The target is an archaeal RNA 2',3'-cyclic phosphodiesterase. Its binding site spans several strands and their neighbouring loops, where aromatic side chains lie among basic and acidic ones.

The target's sequence is: MLRSFIAIDVEKTDKIEKFWKEVSEAGADLKMVEMENLHITLKFLGSTDEKKIDEIESVMRKSIKGMQPFVVKLRGVGFFPNERKIRVIWIGIEDEGKLAKIAKDMEEGLARIGFSREEKEFSPHLTIARVKSQRKKENLLRIIDKYRRFEFGEIEVSNIRLKKSELTPKGPIYTTLREVKLG

The starting design, a 67-residue helical minibinder, is: MPKYVPSRVQEELEHILADYLADGGDIKDFKEWALKNYGDLDEFAKLFSSGEYTFEDAVDFFLEELR

Backbone model:
Amino acid sequence: MLRSFIAIDVEKTDKIEKFWKEVSEAGADLKMVEMENLHITLKFLGSTDEKKIDEIESVMRKSIKGMQPFVVKLRGVGFFPNERKIRVIWIGIEDEGKLAKIAKDMEEGLARIGFSREEKEFSPHLTIARVKSQRKKENLLRIIDKYRRFEFGEIEVSNIRLKKSELTPKGPIYTTLREVKLG
Amino acid sequence: MPKYVPSRVQEELEHILADYLADGGDIKDFKEWALKNYGDLDEFAKLFSSGEYTFEDAVDFFLEELR
């Protein structure tokens, strides 16, 4: 058994890095997502039987069948769950519902091979930091307000990847197990 | 009886565990520590599920999946 998730990897940009650095320097108690690990999660699989990897890849291919590469907008920032308890800080994604369609089709296929369904609609985001306590959260809220409608630019979605996640004392290590390309 | 836990909550618990271990935590003590330090994640989980489960349920499910 290994631990896995399906995602779109995101290359850092100057604008993403600007926000990332401001958050990292806020003096709050947080763990930054390393720049090389930036991604948009489509489905977290968790414990994954290695014998199912070929079937997972087949589901991934079916979920994007007939789709050409497309562009999504990175706009605004936010957090989960609320202002009283900030736990995750993210950059927003506007994609006209294409990511949600992929995630829904993929979830249907994954359910047939034993992976649980989600009960809520998919809402894409780009996580940049996780907050470990509420110390100095006022500094985070000020930065979030500054960037609330900021335009980070666009990214091209040209592939989706099945990723292995390994927990280490230095943080998670992500390895690409499979990649399927749009087009 | 297995309890349903949203995959997003499981993903967040993976990162919480990684940080706990990096800070010198012992896996056998993780549950008690997590309940004390992150017990408010029930609100977080409700953003991603309409099912009824507690943060303790989510931690139990997550730790069982690691075994």

Every structure and binding verdict here is a prediction, with no experiment behind it. Each variant is made from the best design so far, called the reference, and compared with it.

## Positions 37 and 44

Which better describes the Asn37→Gln + Phe44→Val variant: a stronger predicted binder than the reference, or a weaker one? A far weaker one. In helix 2, the binder's Asn37 backbone hydrogen-bonds to target Arg87, and its Phe44 rests against target Phe80, Pro81 and Val88. The variant cannot be placed reliably. Valine may underfill that hydrophobic patch, but neither edit is tested alone.

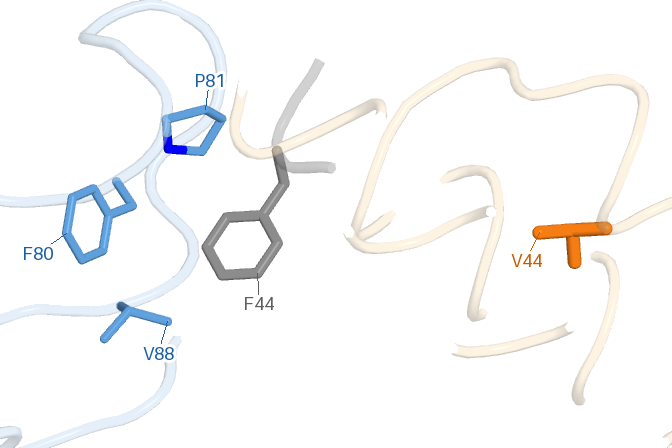
Phe44→Val, overlaid on the reference pose near target Phe80, Pro81 and Val88, with the old side chain gray, the new one orange and target residues blue. Here and below, any dashes link polar atoms that lie close in one sampled model; the discussion ignores those that don't recur across predictions.

## Position 11

Is Glu11→Phe neutral as far as predicted binding goes? No, it is detrimental. Glu11, in helix 1, hydrogen-bonds to target Thr41 and lies against the target's own Phe44. With phenylalanine, no dependable pose emerges, suggesting that this spot suits a polar group better than a bare ring.

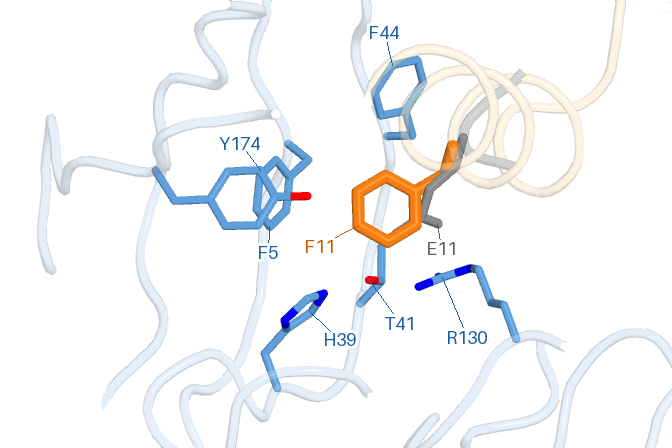
Glu11→Phe among target His39, Thr41, Phe44 and Arg130.

## Positions 11 and 48

Is the effect of Glu11→Tyr + Phe48→Trp on computed affinity enhancing, neutral or detrimental? Detrimental. Tyrosine still touches target Phe44 but hydrogen-bonds to target His39 instead of Thr41. In helix 2, tryptophan meets target Phe80 as phenylalanine does. Losing the carboxylate is a plausible cause, though either edit could be responsible.

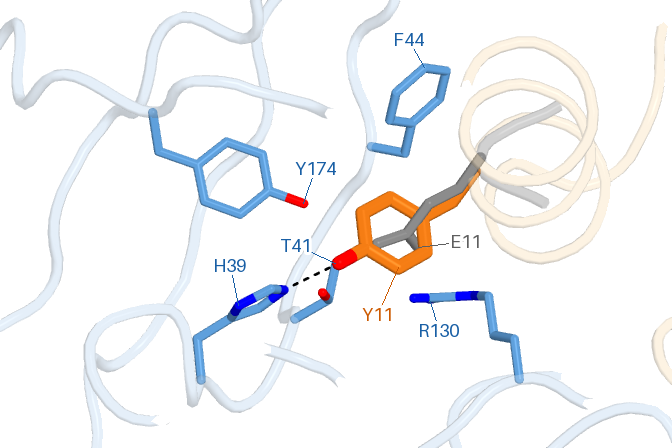
Glu11→Tyr beside target His39, Thr41 and Phe44.

## Positions 6 and 11

Can Pro6→Tyr + Glu11→His be regarded as beneficial for modelled engagement of the target? No, it is severely detrimental. The binder's loop residue Pro6 only grazes target Glu118, while Glu11 engages target Thr41 and Phe44. The variant has no trustworthy pose, so its contacts cannot tell us which edit matters more.

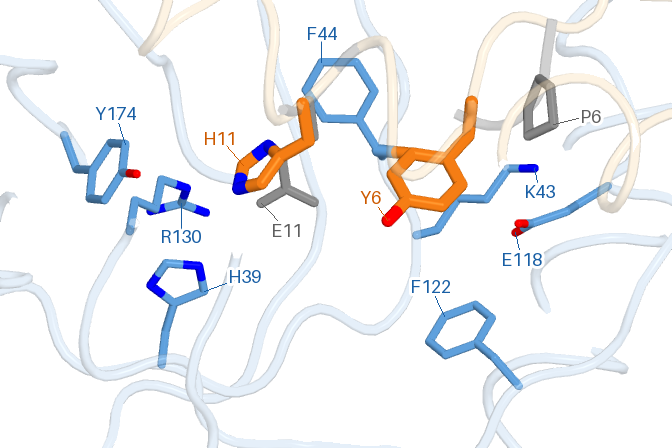
Pro6→Tyr + Glu11→His with target His39, Phe44 and Glu118.

## Position 15

Does the His15→Tyr variant show enhanced predicted affinity over the reference? No, diminished. Like histidine, tyrosine at this helix 1 position leans on target Arg130 and hydrogen-bonds to target Tyr174. It also reaches target Pro172, and binder Glu11 gains a hydrogen bond to target His39. These contacts do not explain the decline.

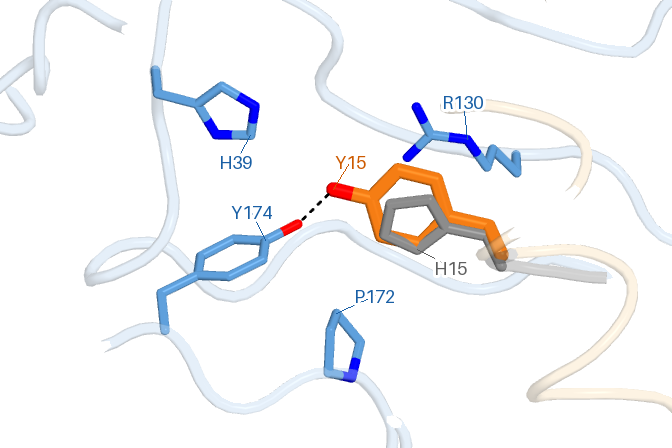
His15→Tyr near target Arg130, Pro172 and Tyr174.

## Valine at 15

Should we expect His15→Val to give a stronger binder or a weaker one? A weaker one. Valine keeps contact with target Arg130 but cannot hydrogen-bond to target Tyr174, while binder Glu11 settles against target Thr41. Since tyrosine keeps the bond and also fares worse, histidine's particular size and shape may matter.

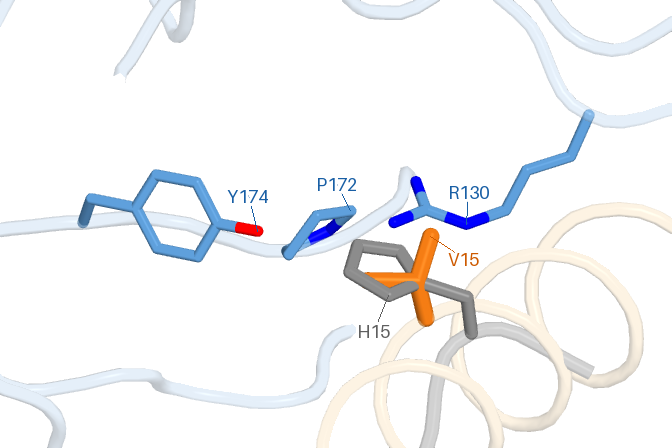
His15→Val near target Arg130 and Tyr174.

## Position 66

Is Leu66→Glu a neutral edit for computed binding? No, it is harmful. Leu66, in helix 3, lies against target Arg3. Glutamate might seem a natural partner for arginine, yet the variant's placement becomes uncertain. Nonpolar contact with the arginine's stem may be what counts here.

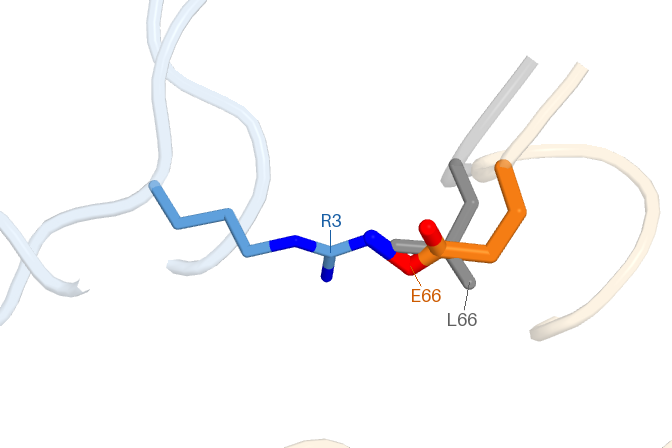
Leu66→Glu beside target Arg3.

## Positions 7 and 65

How would you classify Ser7→Phe + Glu65→Ala for predicted affinity: enhancing, neutral or detrimental? Neutral, so the starting design remains the reference. In helix 1, phenylalanine loses serine's side-chain hydrogen bond to target Glu118, keeps the backbone one, and spreads over target Lys43, Phe44 and Glu118. In helix 3, Ala65 loses the backbone hydrogen bond to target Ser47. Gains and losses may cancel.

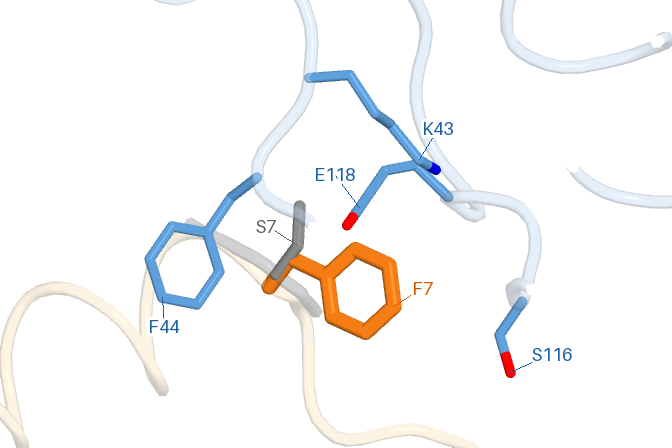
Ser7→Phe among target Lys43, Phe44 and Glu118.

## Position 52

Can Glu52→Lys be expected to benefit engagement of the target? Yes, and this variant becomes the reference. The glutamate, in a binder loop, has no lasting partner, whereas lysine forms a salt bridge with target Glu119. Reversing the charge probably turns repulsion into attraction. Elsewhere, binder Leu41 meets target Pro81, and binder Arg8 approaches the similarly charged target Arg130.

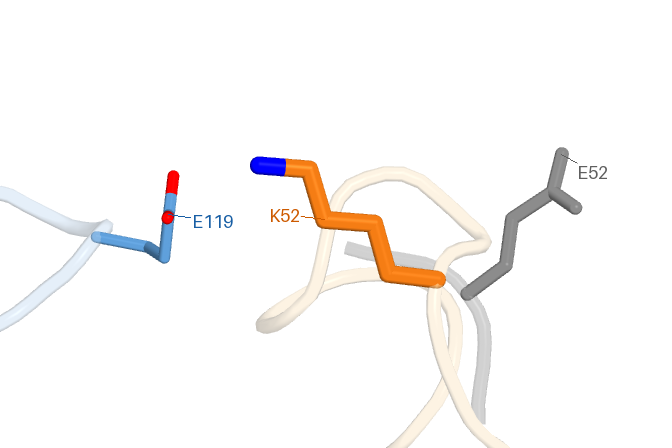
Glu52→Lys beside target Glu119.

## Position 48

Does Phe48→Arg raise modelled affinity above the reference? Yes, and it is carried forward with Lys52. In the current reference, Phe48 lies against target Lys120. Arginine preserves that contact and adds a salt bridge to target Glu118, again suggesting that this loop's acids welcome positive charge. Other contacts shift too: binder Ser50 hydrogen-bonds to target Lys120, binder Arg8 leaves target Arg130, and binder His15 loses its bond to target Tyr174.

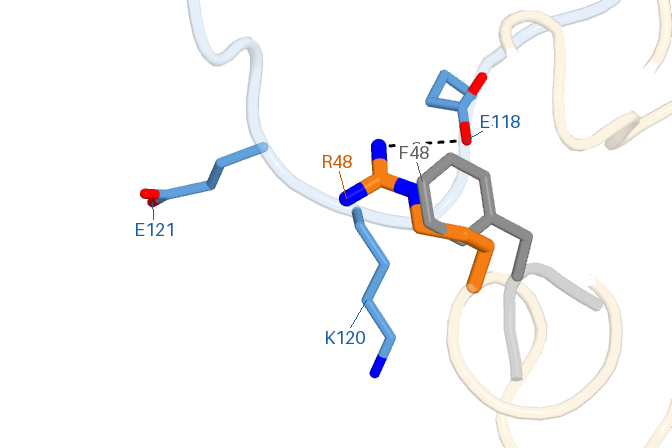
Phe48→Arg with target Glu118, Lys120 and Glu121.

## Positions 4 and 8

Is the Tyr4→Arg + Arg8→Ile variant predicted to bind more strongly or more weakly? More strongly, and both edits join the reference. The binder's loop residue Tyr4 lies along target Arg117, Glu118 and Glu119; arginine forms a salt bridge with that Glu119, despite the like charge of Arg117. In helix 1, Ile8 retains contact with target Phe80 but gives up hydrogen bonds to target Ser123 and His125. Charge pairing, a nonpolar partner for the ring, or both could account for the gain.

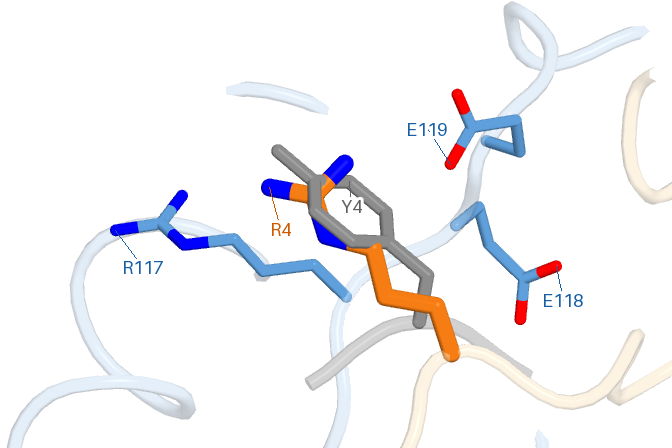
Tyr4→Arg alongside target Arg117, Glu118 and Glu119.

## Lysine at 7

Does Ser7→Lys leave predicted binding unchanged? No, it is strongly detrimental. Lysine keeps the contact with target Phe44 and the backbone bond to target Glu118, but its side chain hydrogen-bonds to target Ser116 instead of Glu118. That hardly explains so large a drop, though positive charge may sit poorly near target Lys43.

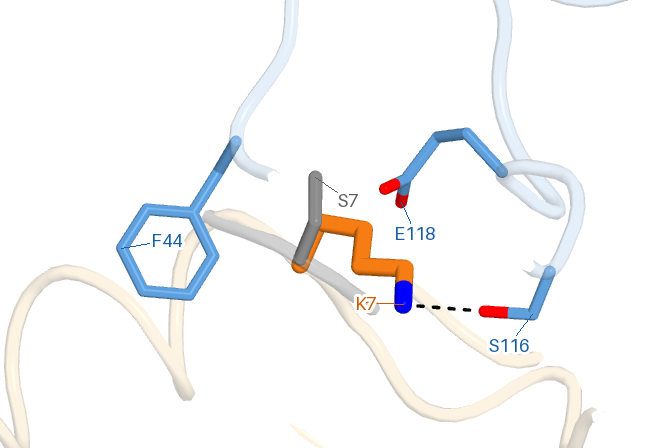
Ser7→Lys among target Phe44, Ser116 and Glu118.

## Glycine at 7

Is Ser7→Gly enhancing, neutral or detrimental for computed affinity? Neutral, and serine stays. Glycine sheds the contact with target Phe44 and the side-chain bond to target Glu118, keeping the backbone bond. Serine's hydroxyl seems dispensable, although a regained backbone bond between binder Val5 and target Arg117 may compensate.

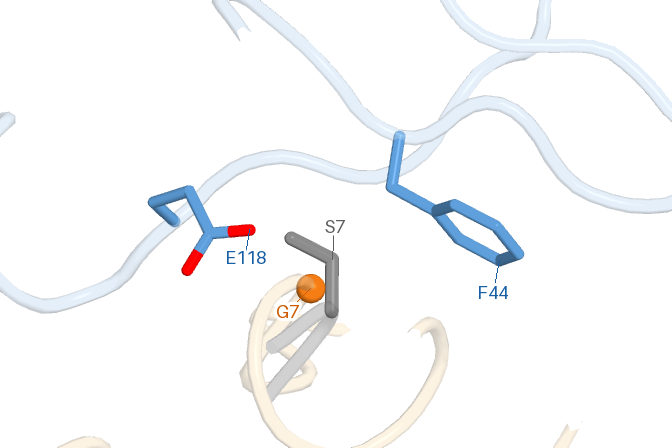
Ser7→Gly near target Phe44 and Glu118.

## Lysine at 11

Can Glu11→Lys be called beneficial for predicted engagement? No, it is detrimental. Lysine retains the contacts with target Thr41 and Phe44 and adds a hydrogen bond to target His39, but it brings positive charge close to target Arg130. Every variant lacking Glu11 fares worse, which suggests that the negative charge matters.

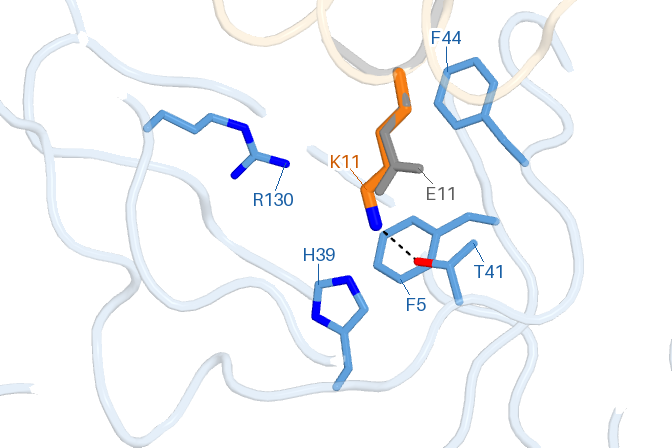
Glu11→Lys among target His39, Thr41, Phe44 and Arg130.

## Position 10

Does the Gln10→Ile variant show enhanced modelled affinity? No, comparable, so the reference stands. Either side chain reaches from helix 1 to target Phe44, so the amide appears unnecessary. Binder Glu11 also loses its hydrogen bond to target Thr41 without evident cost.

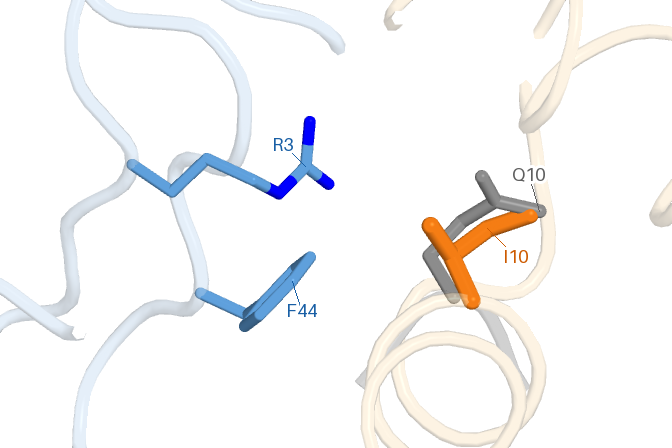
Gln10→Ile near target Arg3 and Phe44.

## Positions 12 and 48

Which describes Glu12→Asp + Arg48→Lys: a stronger predicted binder or a weaker one? A much weaker one, although both charges are preserved. In helix 1, the shorter aspartate keeps the salt bridge to target Arg130 but loses glutamate's packing against target Phe80, Val88 and Arg130. Lys48 touches target Lys120, which Arg48 by now only brushes, and binder Arg4 loses its bridge to target Glu119. Lost reach at position 12 is a plausible cause, but it is not isolated.

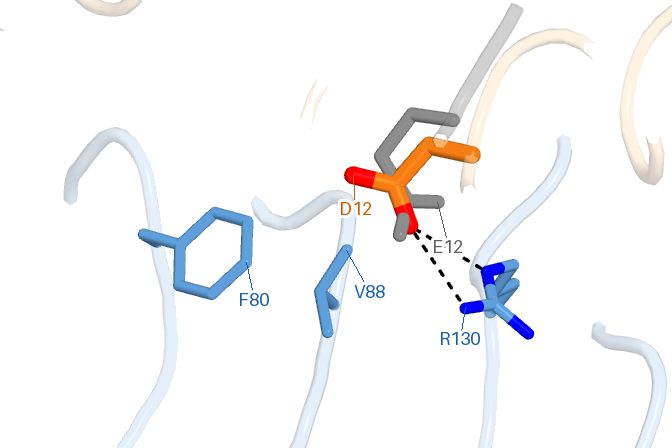
Glu12→Asp with target Phe80, Val88 and Arg130.

## Positions 40 and 66

Is Asp40→Lys + Leu66→Ala neutral for expected binding? No, it is heavily detrimental. Asp40, in helix 2, touches target Lys85 and forms a salt bridge with target Arg87, so lysine would face like charges. Alanine would offer target Arg3 less surface than leucine does. With no reliable pose and the edits made together, both explanations remain inferences.

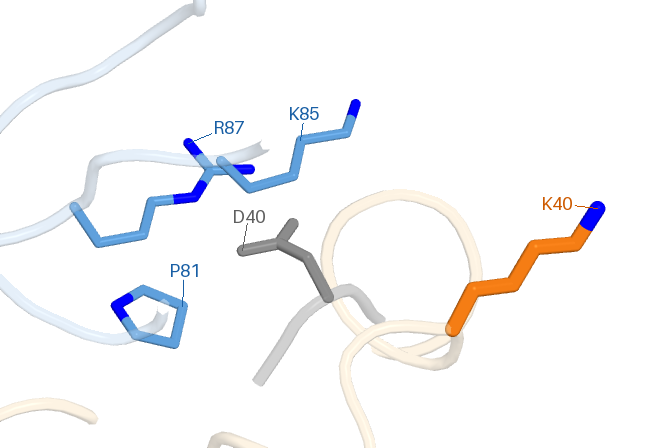
Asp40→Lys, overlaid on the reference pose near target Pro81, Lys85 and Arg87.

## What the target wants

The best design carries Tyr4→Arg + Arg8→Ile + Phe48→Arg + Glu52→Lys. It is predicted to bind far better than the start, with a confidently modelled interface.

Its sequence is: MPKRVPSIVQEELEHILADYLADGGDIKDFKEWALKNYGDLDEFAKLRSSGKYTFEDAVDFFLEELR

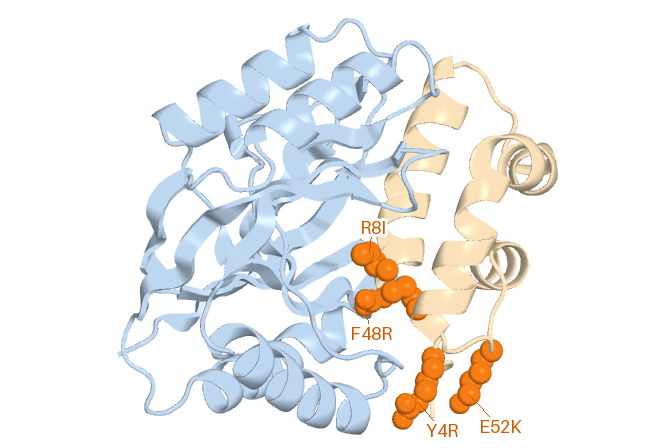
The final complex, with the target pale blue, the binder pale orange and side chains that differ from the start as orange spheres.

The predictions favor basic binder residues at 4, 48 and 52, facing the target loop that holds Glu118 and Glu119, although Arg4 is only tested together with Ile8 and Arg48 ends up with little direct contact. Along helix 1, they favor glutamate at 11, histidine at 15 and probably glutamate's full length at 12, all near target Arg130. They also support keeping leucine at 66 against target Arg3 and, on the evidence of paired edits, an acid at 40 beside target Arg87 and a large hydrophobic side chain at 44 against target Phe80 and Pro81.

Binder positions 7 and 10 allow some variation. The predictions argue against lysine at 7 or 11, rings at 11, glutamate at 66, and shortening the side chains at 12, 15 and 44.